# Side-chain substitutions in a minibinder against a RidA family protein

The target is a RidA family protein from Kribbella.

Target sequence: MTIERSNPDGLHATPGYHHVTRVQADTLIYLAGQCPLQASGELAAGGLQGQTAQVIANILTALKSAGATPDNVVRTVIYVASSDRDELGAVWTQLNESPLAPAFTTASTLLGVAQLGFTGQLVEIDVTAAL

Starting binder sequence: DDEEYELMVDLYILANEYDLAVQHYKRETEDGTKVIFYIYGDDPDFLEIDGMSYDEIYDAVEEILEEYQ

A model of the two together, with the target as the first chain:
């Protein structure tokens, strides 16, 4: 299994992710979009920061159950229900300050969106890993 | 470093058992690097960690999480 992350000449500098992730692996692991719901089904308190912390914990739980670590992540898409770019940046910073940080060195996309699927939901993250 | 990572993952997952979310932050101070656990909830709180072993940190965080329930 090899995972190679690179930034080719001619592409812009990035804030930590890599433009290209090349994967040779036996197994792909797709997580469903991870939402800021507690195990009880309740939305996490604490606004965007608290919801982001809950999604981090949910991703770590799901990766561990699949036998993966954040280093095995090969693709992320980060959705933030906000029209404020500063909030998008804050989510990116929070993710990169967490134990999940190695996951965001891979090919990553960060988007502001109008709505997410659960009432009050402010953040959702798609994760793909490889073993 | 790997021991710190595993501890942090364990604590993030432990908080879920109490329907709470946590995040830790490292802050540089005049006295060196401090680790702060922020606990999100209806009544948010934090725990500052200095000079504790990993077992002591786990027990301290667990005790605080239990008090929220």
């Amino acid at each position: 299994m090899t995972i190679e992350r690179s930034n080719p000449d001619g592409l812009h500098a990035t804030p930590g992710y890599h433009h290209v992730t090349r994967v040779q692996a036996d197994t792909l692991i797709y997580l469903a979009g991870q939402c800021p719901l507690q195990a009880s089904g309740e939305l996490a308190a604490g606004g965007l920061q608290g919801q982001t912390a809950q999604v981090i914990a949910n991703i770590l739980t799901a990766l561990k159950s699949a036998g993966a670590t954040p280093d095995n992540v090969v693709r992320t898409v980060i959705y933030v229900a906000s029209s404020d770019r500063d909030e998008l940046g804050a989510v990116w910073t929070q993710l990169n300050e967490s134990p999940l940080a190695p996951a965001f060195t891979t090919a990553s996309t960060l988007l502001g969106v109008a709505q997410l699927g659960f009432t009050g939901q402010l953040v959702e993250i798609d994760v793909t890993a490889a073993l | 470093d790997d021991e710190e990572y595993e501890l942090m993952v364990d604590l993030y997952i432990l908080a879920n058992e109490y329907d709470l979310a946590v995040q830790h932050y490292k802050r540089e101070t005049e006295d060196g690097t401090k680790v702060i656990f922020y606990i999100y909830g209806d009544d948010p709180d934090f725990l500052e960690i200095d000079g504790m072993s990993y077992d002591e940190i786990y027990d301290a965080v667990e005790e605080i999480l239990e008090e929220y329930q």

All structures and binding outcomes described here come from computed models of the complex, not from measurement.

1. The Leu20Gly/His24Gln variant is one to drop, as it is predicted to bind worse than the starting design. At the start, the binder's loop residue Leu20 only grazes target Gln38 and Gln54, while His24, on its first strand, rests against target Pro99. The variant has no reliable placement on the target. A looser loop or the loss of ring packing could be responsible, and the starting design remains the current lead.

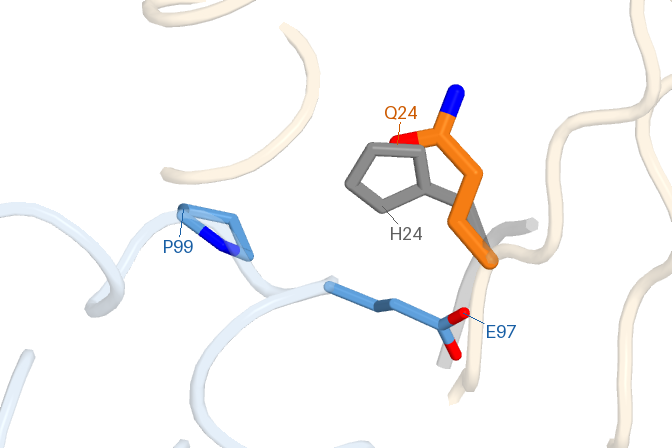
His24Gln laid onto the earlier pose near target Glu97 and Pro99, with the old side chain gray, the new one orange and target residues blue. These views use one predicted model apiece and draw its polar contacts as dashes; the text goes by what most predictions agree on, which may be fewer bonds.

2. The modelled interaction made by the Asp19Leu/Tyr40Ser variant loses strength against the current lead. Binder Asp19, in the loop, touches target Gln38 and forms a backbone hydrogen bond to it. Tyr40, on the binder's second strand, covers target Gln49, Gly50 and Ala53. No dependable complex emerges, perhaps because serine is too small to cover that helical surface, though Leu19 may contribute.

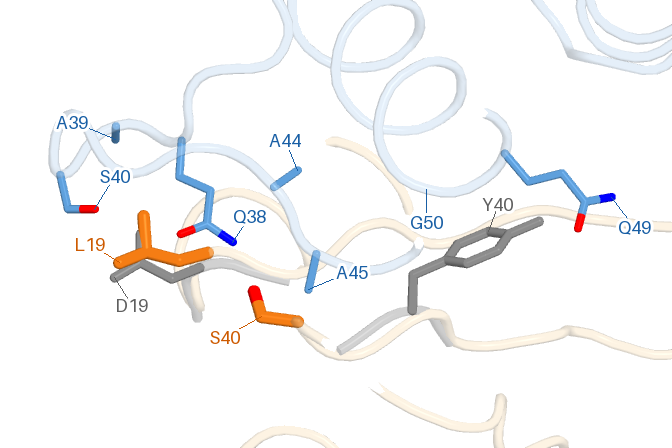
Asp19Leu/Tyr40Ser laid onto the earlier pose, with target Gln38, Gln49 and Gly50.

3. When introduced into this binder, Tyr40Phe/Tyr54Asn improves predicted binding. Phe40 covers target Gln49, Gly50 and Ala53 just as tyrosine does, so that packing needs no hydroxyl. Position 54, on the binder's second helix, makes no lasting target contact before or after. A less polar ring may suit the patch, but the unchanged contacts do not explain the gain. Both substitutions are carried forward.

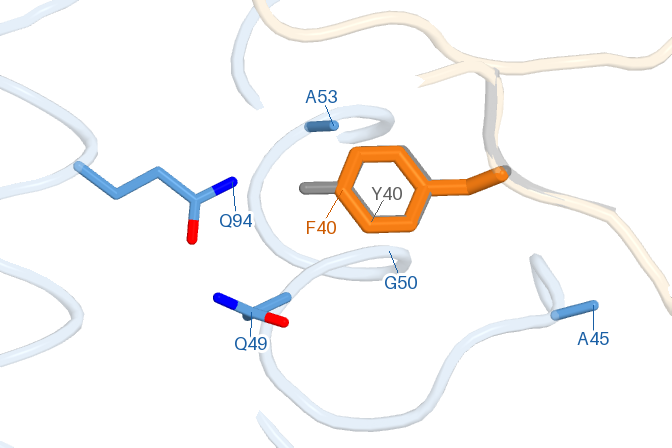
Tyr40Phe beside target Gln49, Gly50 and Ala53.

4. The bottom line on Ile13Glu/Gln23Ala is far poorer predicted binding. In the current lead, Ile13 on the first helix meets target Leu60, and Gln23 on the first strand hydrogen-bonds to both the side chain and backbone of target Gln94. The variant cannot be placed with confidence. It puts a charge beside a nonpolar residue and removes a bonding amide, either of which could be costly.

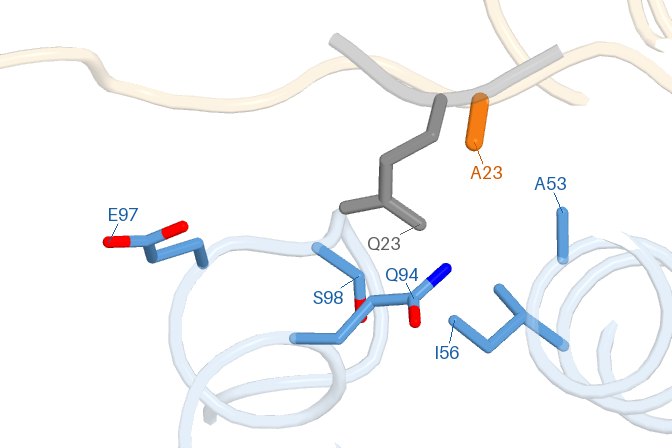
Gln23Ala with target Ala53, Ile56 and Gln94.

5. The Ile13Asp/Ala21Pro variant is discarded, with far worse computed binding than the current lead. Binder Ile13 again gives up a nonpolar side chain next to target Leu60, while Ala21, on the first strand, normally sits against target Ala53 and Gln54. The new binding mode is uncertain. Aspartate is charged and a poor helix former, and proline lacks the backbone NH used in strand pairing, so the fold itself may suffer.

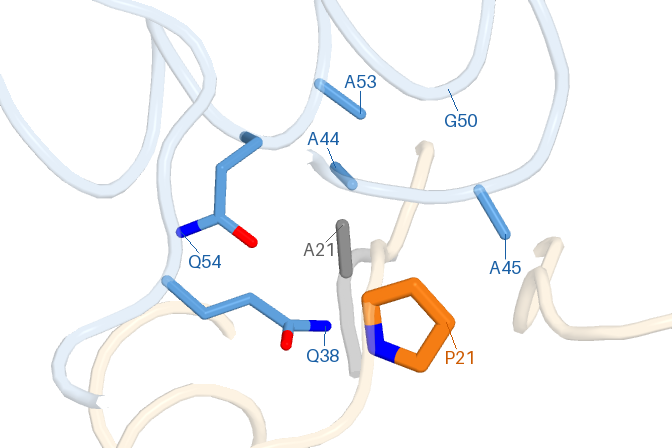
Ala21Pro superimposed on the earlier pose, near target Ala53 and Gln54.

6. The predicted interaction made by the Tyr12Trp/Leu20Phe variant loses a great deal of strength against the current lead. Tyr12, on the binder's first helix, nestles among target Ile56, Leu60 and Pro99, whereas binder Leu20 is peripheral. With both enlarged, the model finds no convincing arrangement. The indole may fit poorly in the space tyrosine occupies, but its effect cannot be separated from that of Phe20.

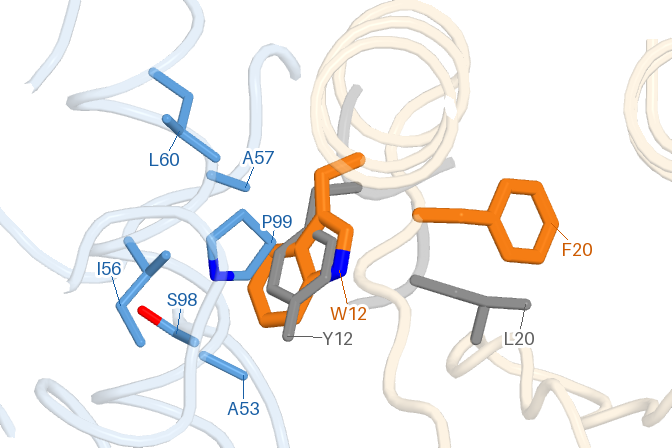
Tyr12Trp/Leu20Phe with target Ile56, Leu60 and Pro99.

7. When introduced into the current lead, Gln23Ala/Phe40Tyr impairs predicted binding. Binder Ala23 merely brushes target Ala53 and Gln94, and the hydrogen bonds to Gln94 are gone. The salt bridge from binder Asp10 to target Lys64 also disappears. Tyr40 keeps the packing partners of phenylalanine, which points to the missing amide as a cause, although restoring the hydroxyl may also undo some of the earlier gain.

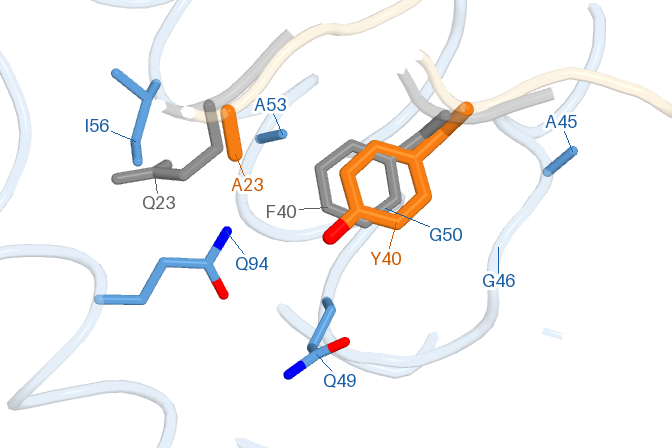
Gln23Ala/Phe40Tyr with target Gln49, Gly50, Ala53 and Gln94.

8. For Asn16Gly/His24Ile, the bottom line is much poorer modelled binding. In the current lead, Asn16 on the first helix hydrogen-bonds to target Gln54, and binder His24 lies against target Ser98 and Pro99. The variant's contacts cannot be assigned reliably. Glycine removes the amide and tends to destabilize helices, while isoleucine replaces a flat ring with a branched group, so both are plausible liabilities.

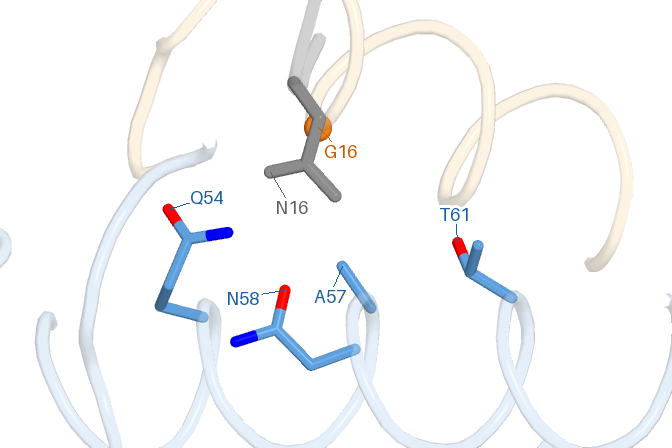
Asn16Gly facing target Gln54, Ala57, Asn58 and Thr61.

9. The Tyr12Met/Gln23His variant is set aside, since it is expected to bind far worse than the current lead. Methionine offers a flexible chain where the binder's ring meets target Ile56, Leu60 and Pro99. Histidine can form hydrogen bonds, but may lack the geometry with which binder Gln23 engages target Gln94. With no well-defined complex, both explanations remain tentative.

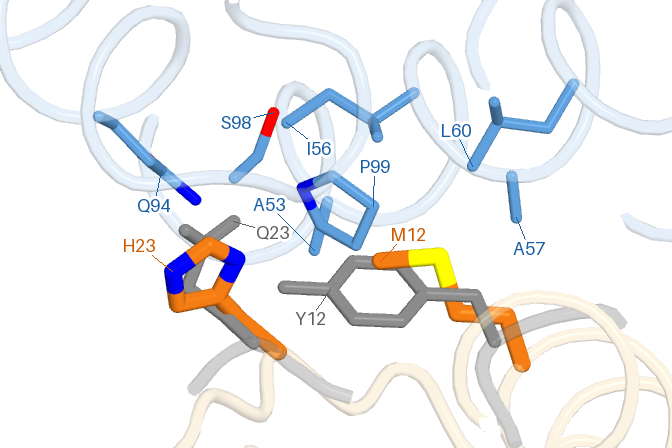
Tyr12Met/Gln23His among target Ile56, Leu60, Gln94 and Pro99.

10. The computed interaction made by the Tyr12Phe/Phe40Tyr variant is far weaker than that of the current lead, and no trustworthy pose remains. Binder Tyr40 is compatible with a defined complex in both the starting design and variant 7, so suspicion falls mainly on Phe12. Yet binder Tyr12 shows only packing against target Ile56, Leu60 and Pro99, and these contacts do not explain why its hydroxyl should matter.

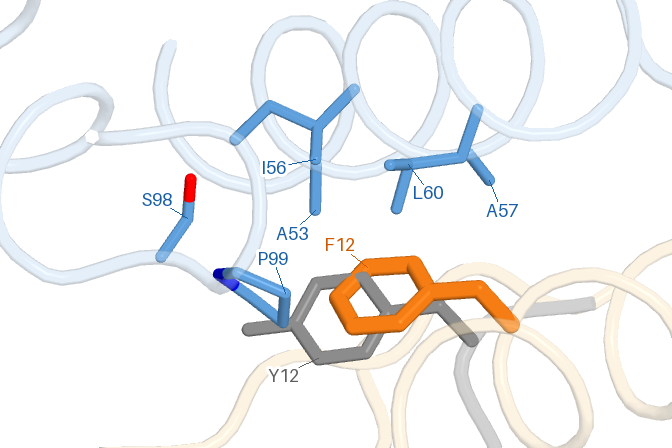
Tyr12Phe beside target Ile56, Leu60 and Pro99.

11. Introducing Tyr5Glu/Ala21Val into the current lead impairs predicted binding. Tyr5, on the binder's first helix, leans on target Pro70 and Pro99, whereas glutamate finds no steady partner. Binder Val21 still meets target Ala53 and Gln54. Elsewhere, binder Ile13 reaches target Lys64, and binder Asn16 gains packing with target Ala57 and a hydrogen bond to Thr61, but binder Gln23 loses its bond to the target's Gln94 backbone. The losses apparently outweigh the additions.

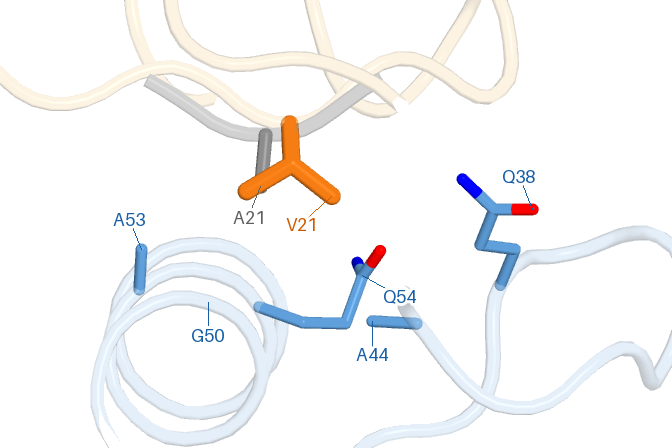
Ala21Val next to target Ala53 and Gln54.

12. The verdict on Asp19Ser/Phe40Lys is far poorer predicted binding than the current lead, with no settled position on the target. Serine could in principle keep the binder loop's backbone bond to target Gln38. Lysine is therefore the likelier problem, since it brings a flexible, charged chain where a flat ring covers target Gln49, Gly50 and Ala53.

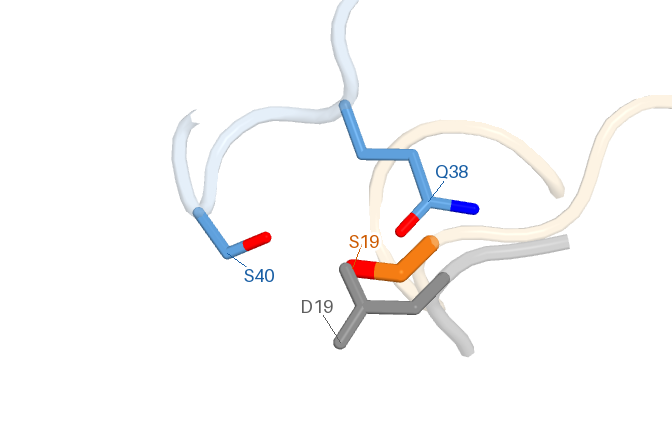
Asp19Ser near target Gln38 and Ser40.

13. The Asn16Met/His24Gln variant is dropped, as it is modelled to bind far worse than the current lead. Methionine cannot reproduce the amide hydrogen bond from binder Asn16 to target Gln54, and glutamine removes the ring that lies on target Ser98 and Pro99. As in variant 1, which shares His24Gln, the complex is poorly defined. This suggests a role for the histidine, although neither variant isolates it.

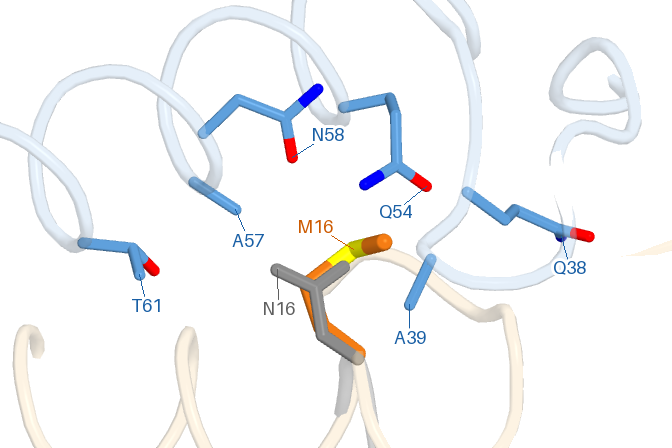
Asn16Met laid onto the earlier pose, with target Gln54, Ala57, Asn58 and Thr61.

14. The predicted interaction made by the Val9Ile/Asp19Gly variant gains strength over the current lead. On the binder's first helix, Ile9 keeps valine's contact with target Leu60 and extends to Pro70. Binder Gly19 gives up packing against target Gln38 but retains the backbone hydrogen bond. Binder Tyr5 trades its contact with target Pro70 for a bond to the Pro99 backbone, while binder Ile13 and Asn16 pick up target Lys64 and Ala57, respectively. Fuller nonpolar packing or a more adaptable loop could explain the gain, and both substitutions are carried forward.

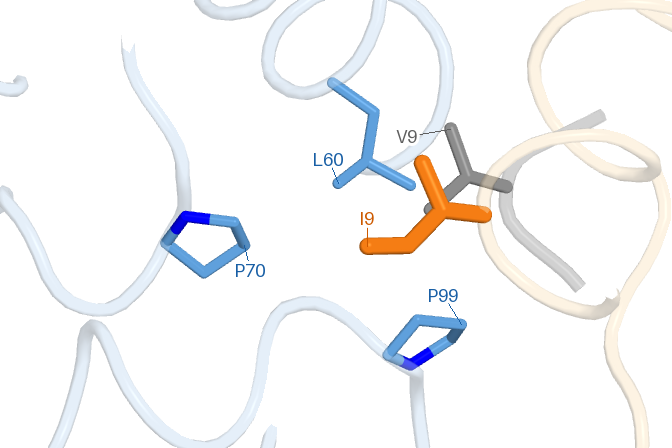
Val9Ile with target Leu60, Pro70 and Pro99.

15. When introduced into the current lead, Asn16Gln/Tyr68Leu improves computed binding. Binder Asn16 by now hydrogen-bonds to target Gln54, Asn58, Thr61 and the Ala57 backbone. Gln16 keeps only the bonds to Asn58 and Thr61, along with packing against Ala57. Binder Ile9 gains target Pro99 and binder Tyr12 gains target Ser98, while binder Ile13 leaves target Thr61 and Lys64. Position 68, on the binder's second helix, has no steady target contact in either form. The longer amide may let the first helix settle more favorably, though its effect is not isolated. Both substitutions are kept.

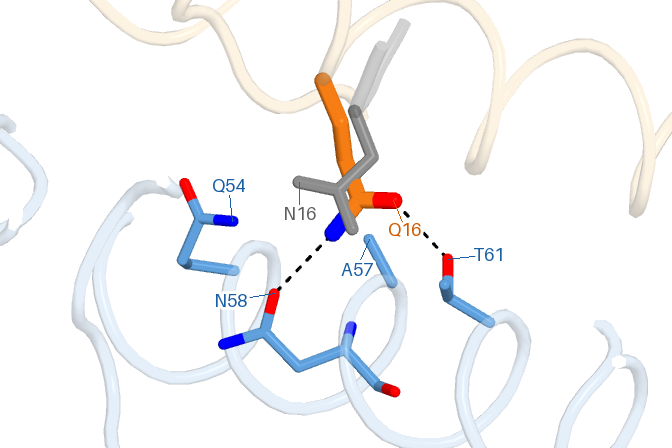
Asn16Gln facing target Gln54, Ala57, Asn58 and Thr61.

16. The bottom line on Tyr12Leu/Phe40His is far poorer expected binding. In the current lead, Tyr12 spans target Ile56, Leu60, Ser98 and Pro99, and binder Phe40 covers target Gln49, Gly50 and Ala53. The variant yields no credible docking arrangement. Leucine probably cannot match tyrosine's reach, and histidine, though aromatic, may be too small or polar to replace phenylalanine.

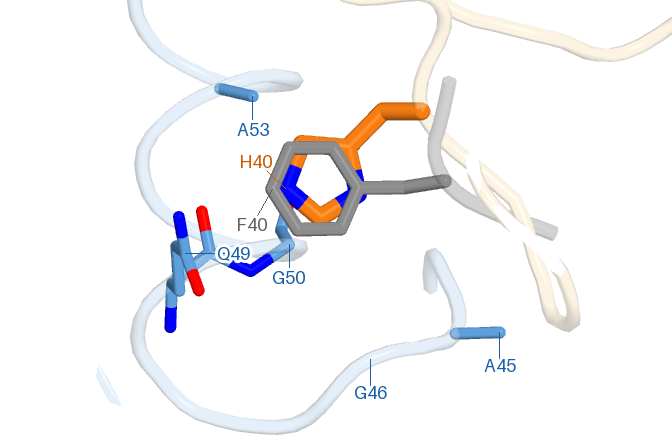
Phe40His beside target Gln49, Gly50 and Ala53.

17. The Gln16Trp/Tyr25Thr variant is rejected, with far worse predicted binding than the current lead. Binder Trp16 lies across target Ala57, Asn58 and Thr61, keeping a hydrogen bond to Asn58 but losing the one to Thr61. On the binder's first strand, Tyr25 rests against target Glu97, which threonine scarcely reaches. Broader packing at position 16 seems not to compensate for the lost bond and the diminished strand contact.

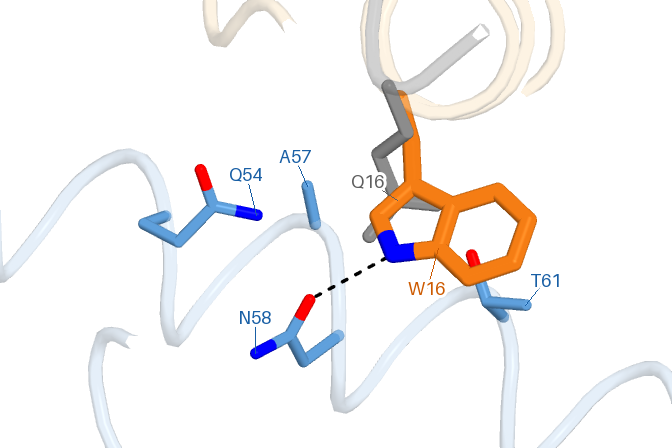
Gln16Trp with target Gln54, Ala57, Asn58 and Thr61.

18. The modelled interaction made by the His24Tyr/Phe40His variant loses much of its strength against the current lead, and its geometry is unresolved. Tyrosine may be too large for the place binder His24 occupies against target Ser98 and Pro99. Histidine at binder position 40 again puts a polar ring at the patch around target Gly50, as in variant 16. Either substitution could account for the decline.

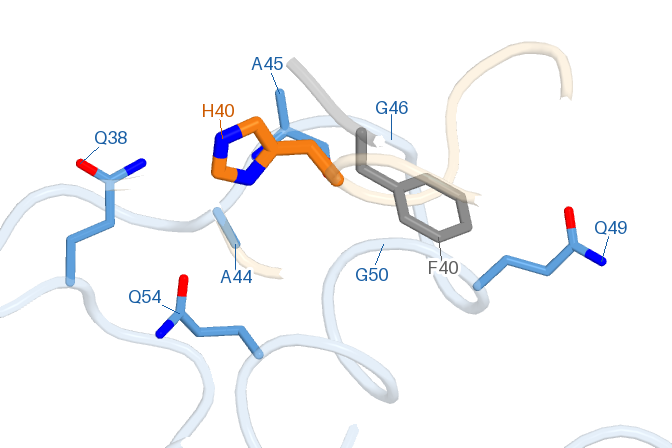
Phe40His superimposed on the earlier pose, near target Gln49, Gly50 and Gln54.

The best design overall is variant 15, which carries Val9Ile/Asn16Gln/Asp19Gly/Tyr40Phe/Tyr54Asn/Tyr68Leu. It is predicted to bind far better than the starting design, and its interface is modelled with confidence.

Final binder sequence: DDEEYELMIDLYILAQEYGLAVQHYKRETEDGTKVIFYIFGDDPDFLEIDGMSNDEIYDAVEEILEELQ

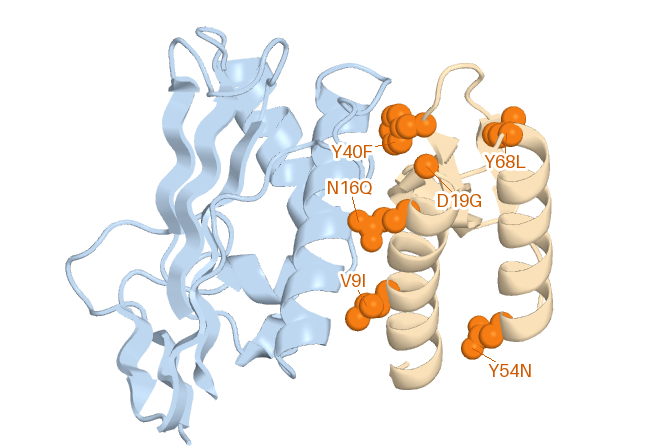
The whole final complex, with the target pale blue, the binder pale orange and side chains that differ from the start shown as orange spheres.

Against this target, the predictions favor a binder helix that covers target Ile56, Leu60 and Pro99 with nonpolar and aromatic groups. Binder Tyr5, Met8, Ile9, Tyr12 and Ile13 supply that surface, and every variant replacing Tyr12 fares far worse, even with phenylalanine. On the strands, the models favor a small Ala21 against target Ala53 and Gln54, His24 against target Ser98 and Pro99, and Tyr25 against target Glu97. Binder position 40 does best with a six-membered ring, probably phenylalanine, over target Gln49, Gly50 and Ala53.

The favored polar contacts come largely from amides, with binder Gln16 bonding to target Asn58 and Thr61, and binder Gln23 to target Gln94. Binder position 19 engages target Gln38 through its backbone, so glycine suffices there.

The predictions argue against acidic residues at binder positions 5 and 13, proline at 21, loss of the amides at 16 and 23, replacement of His24, and serine, lysine or histidine at 40. Because the substitutions come in pairs, each single-position preference is an inference, best supported where different pairings give the same result.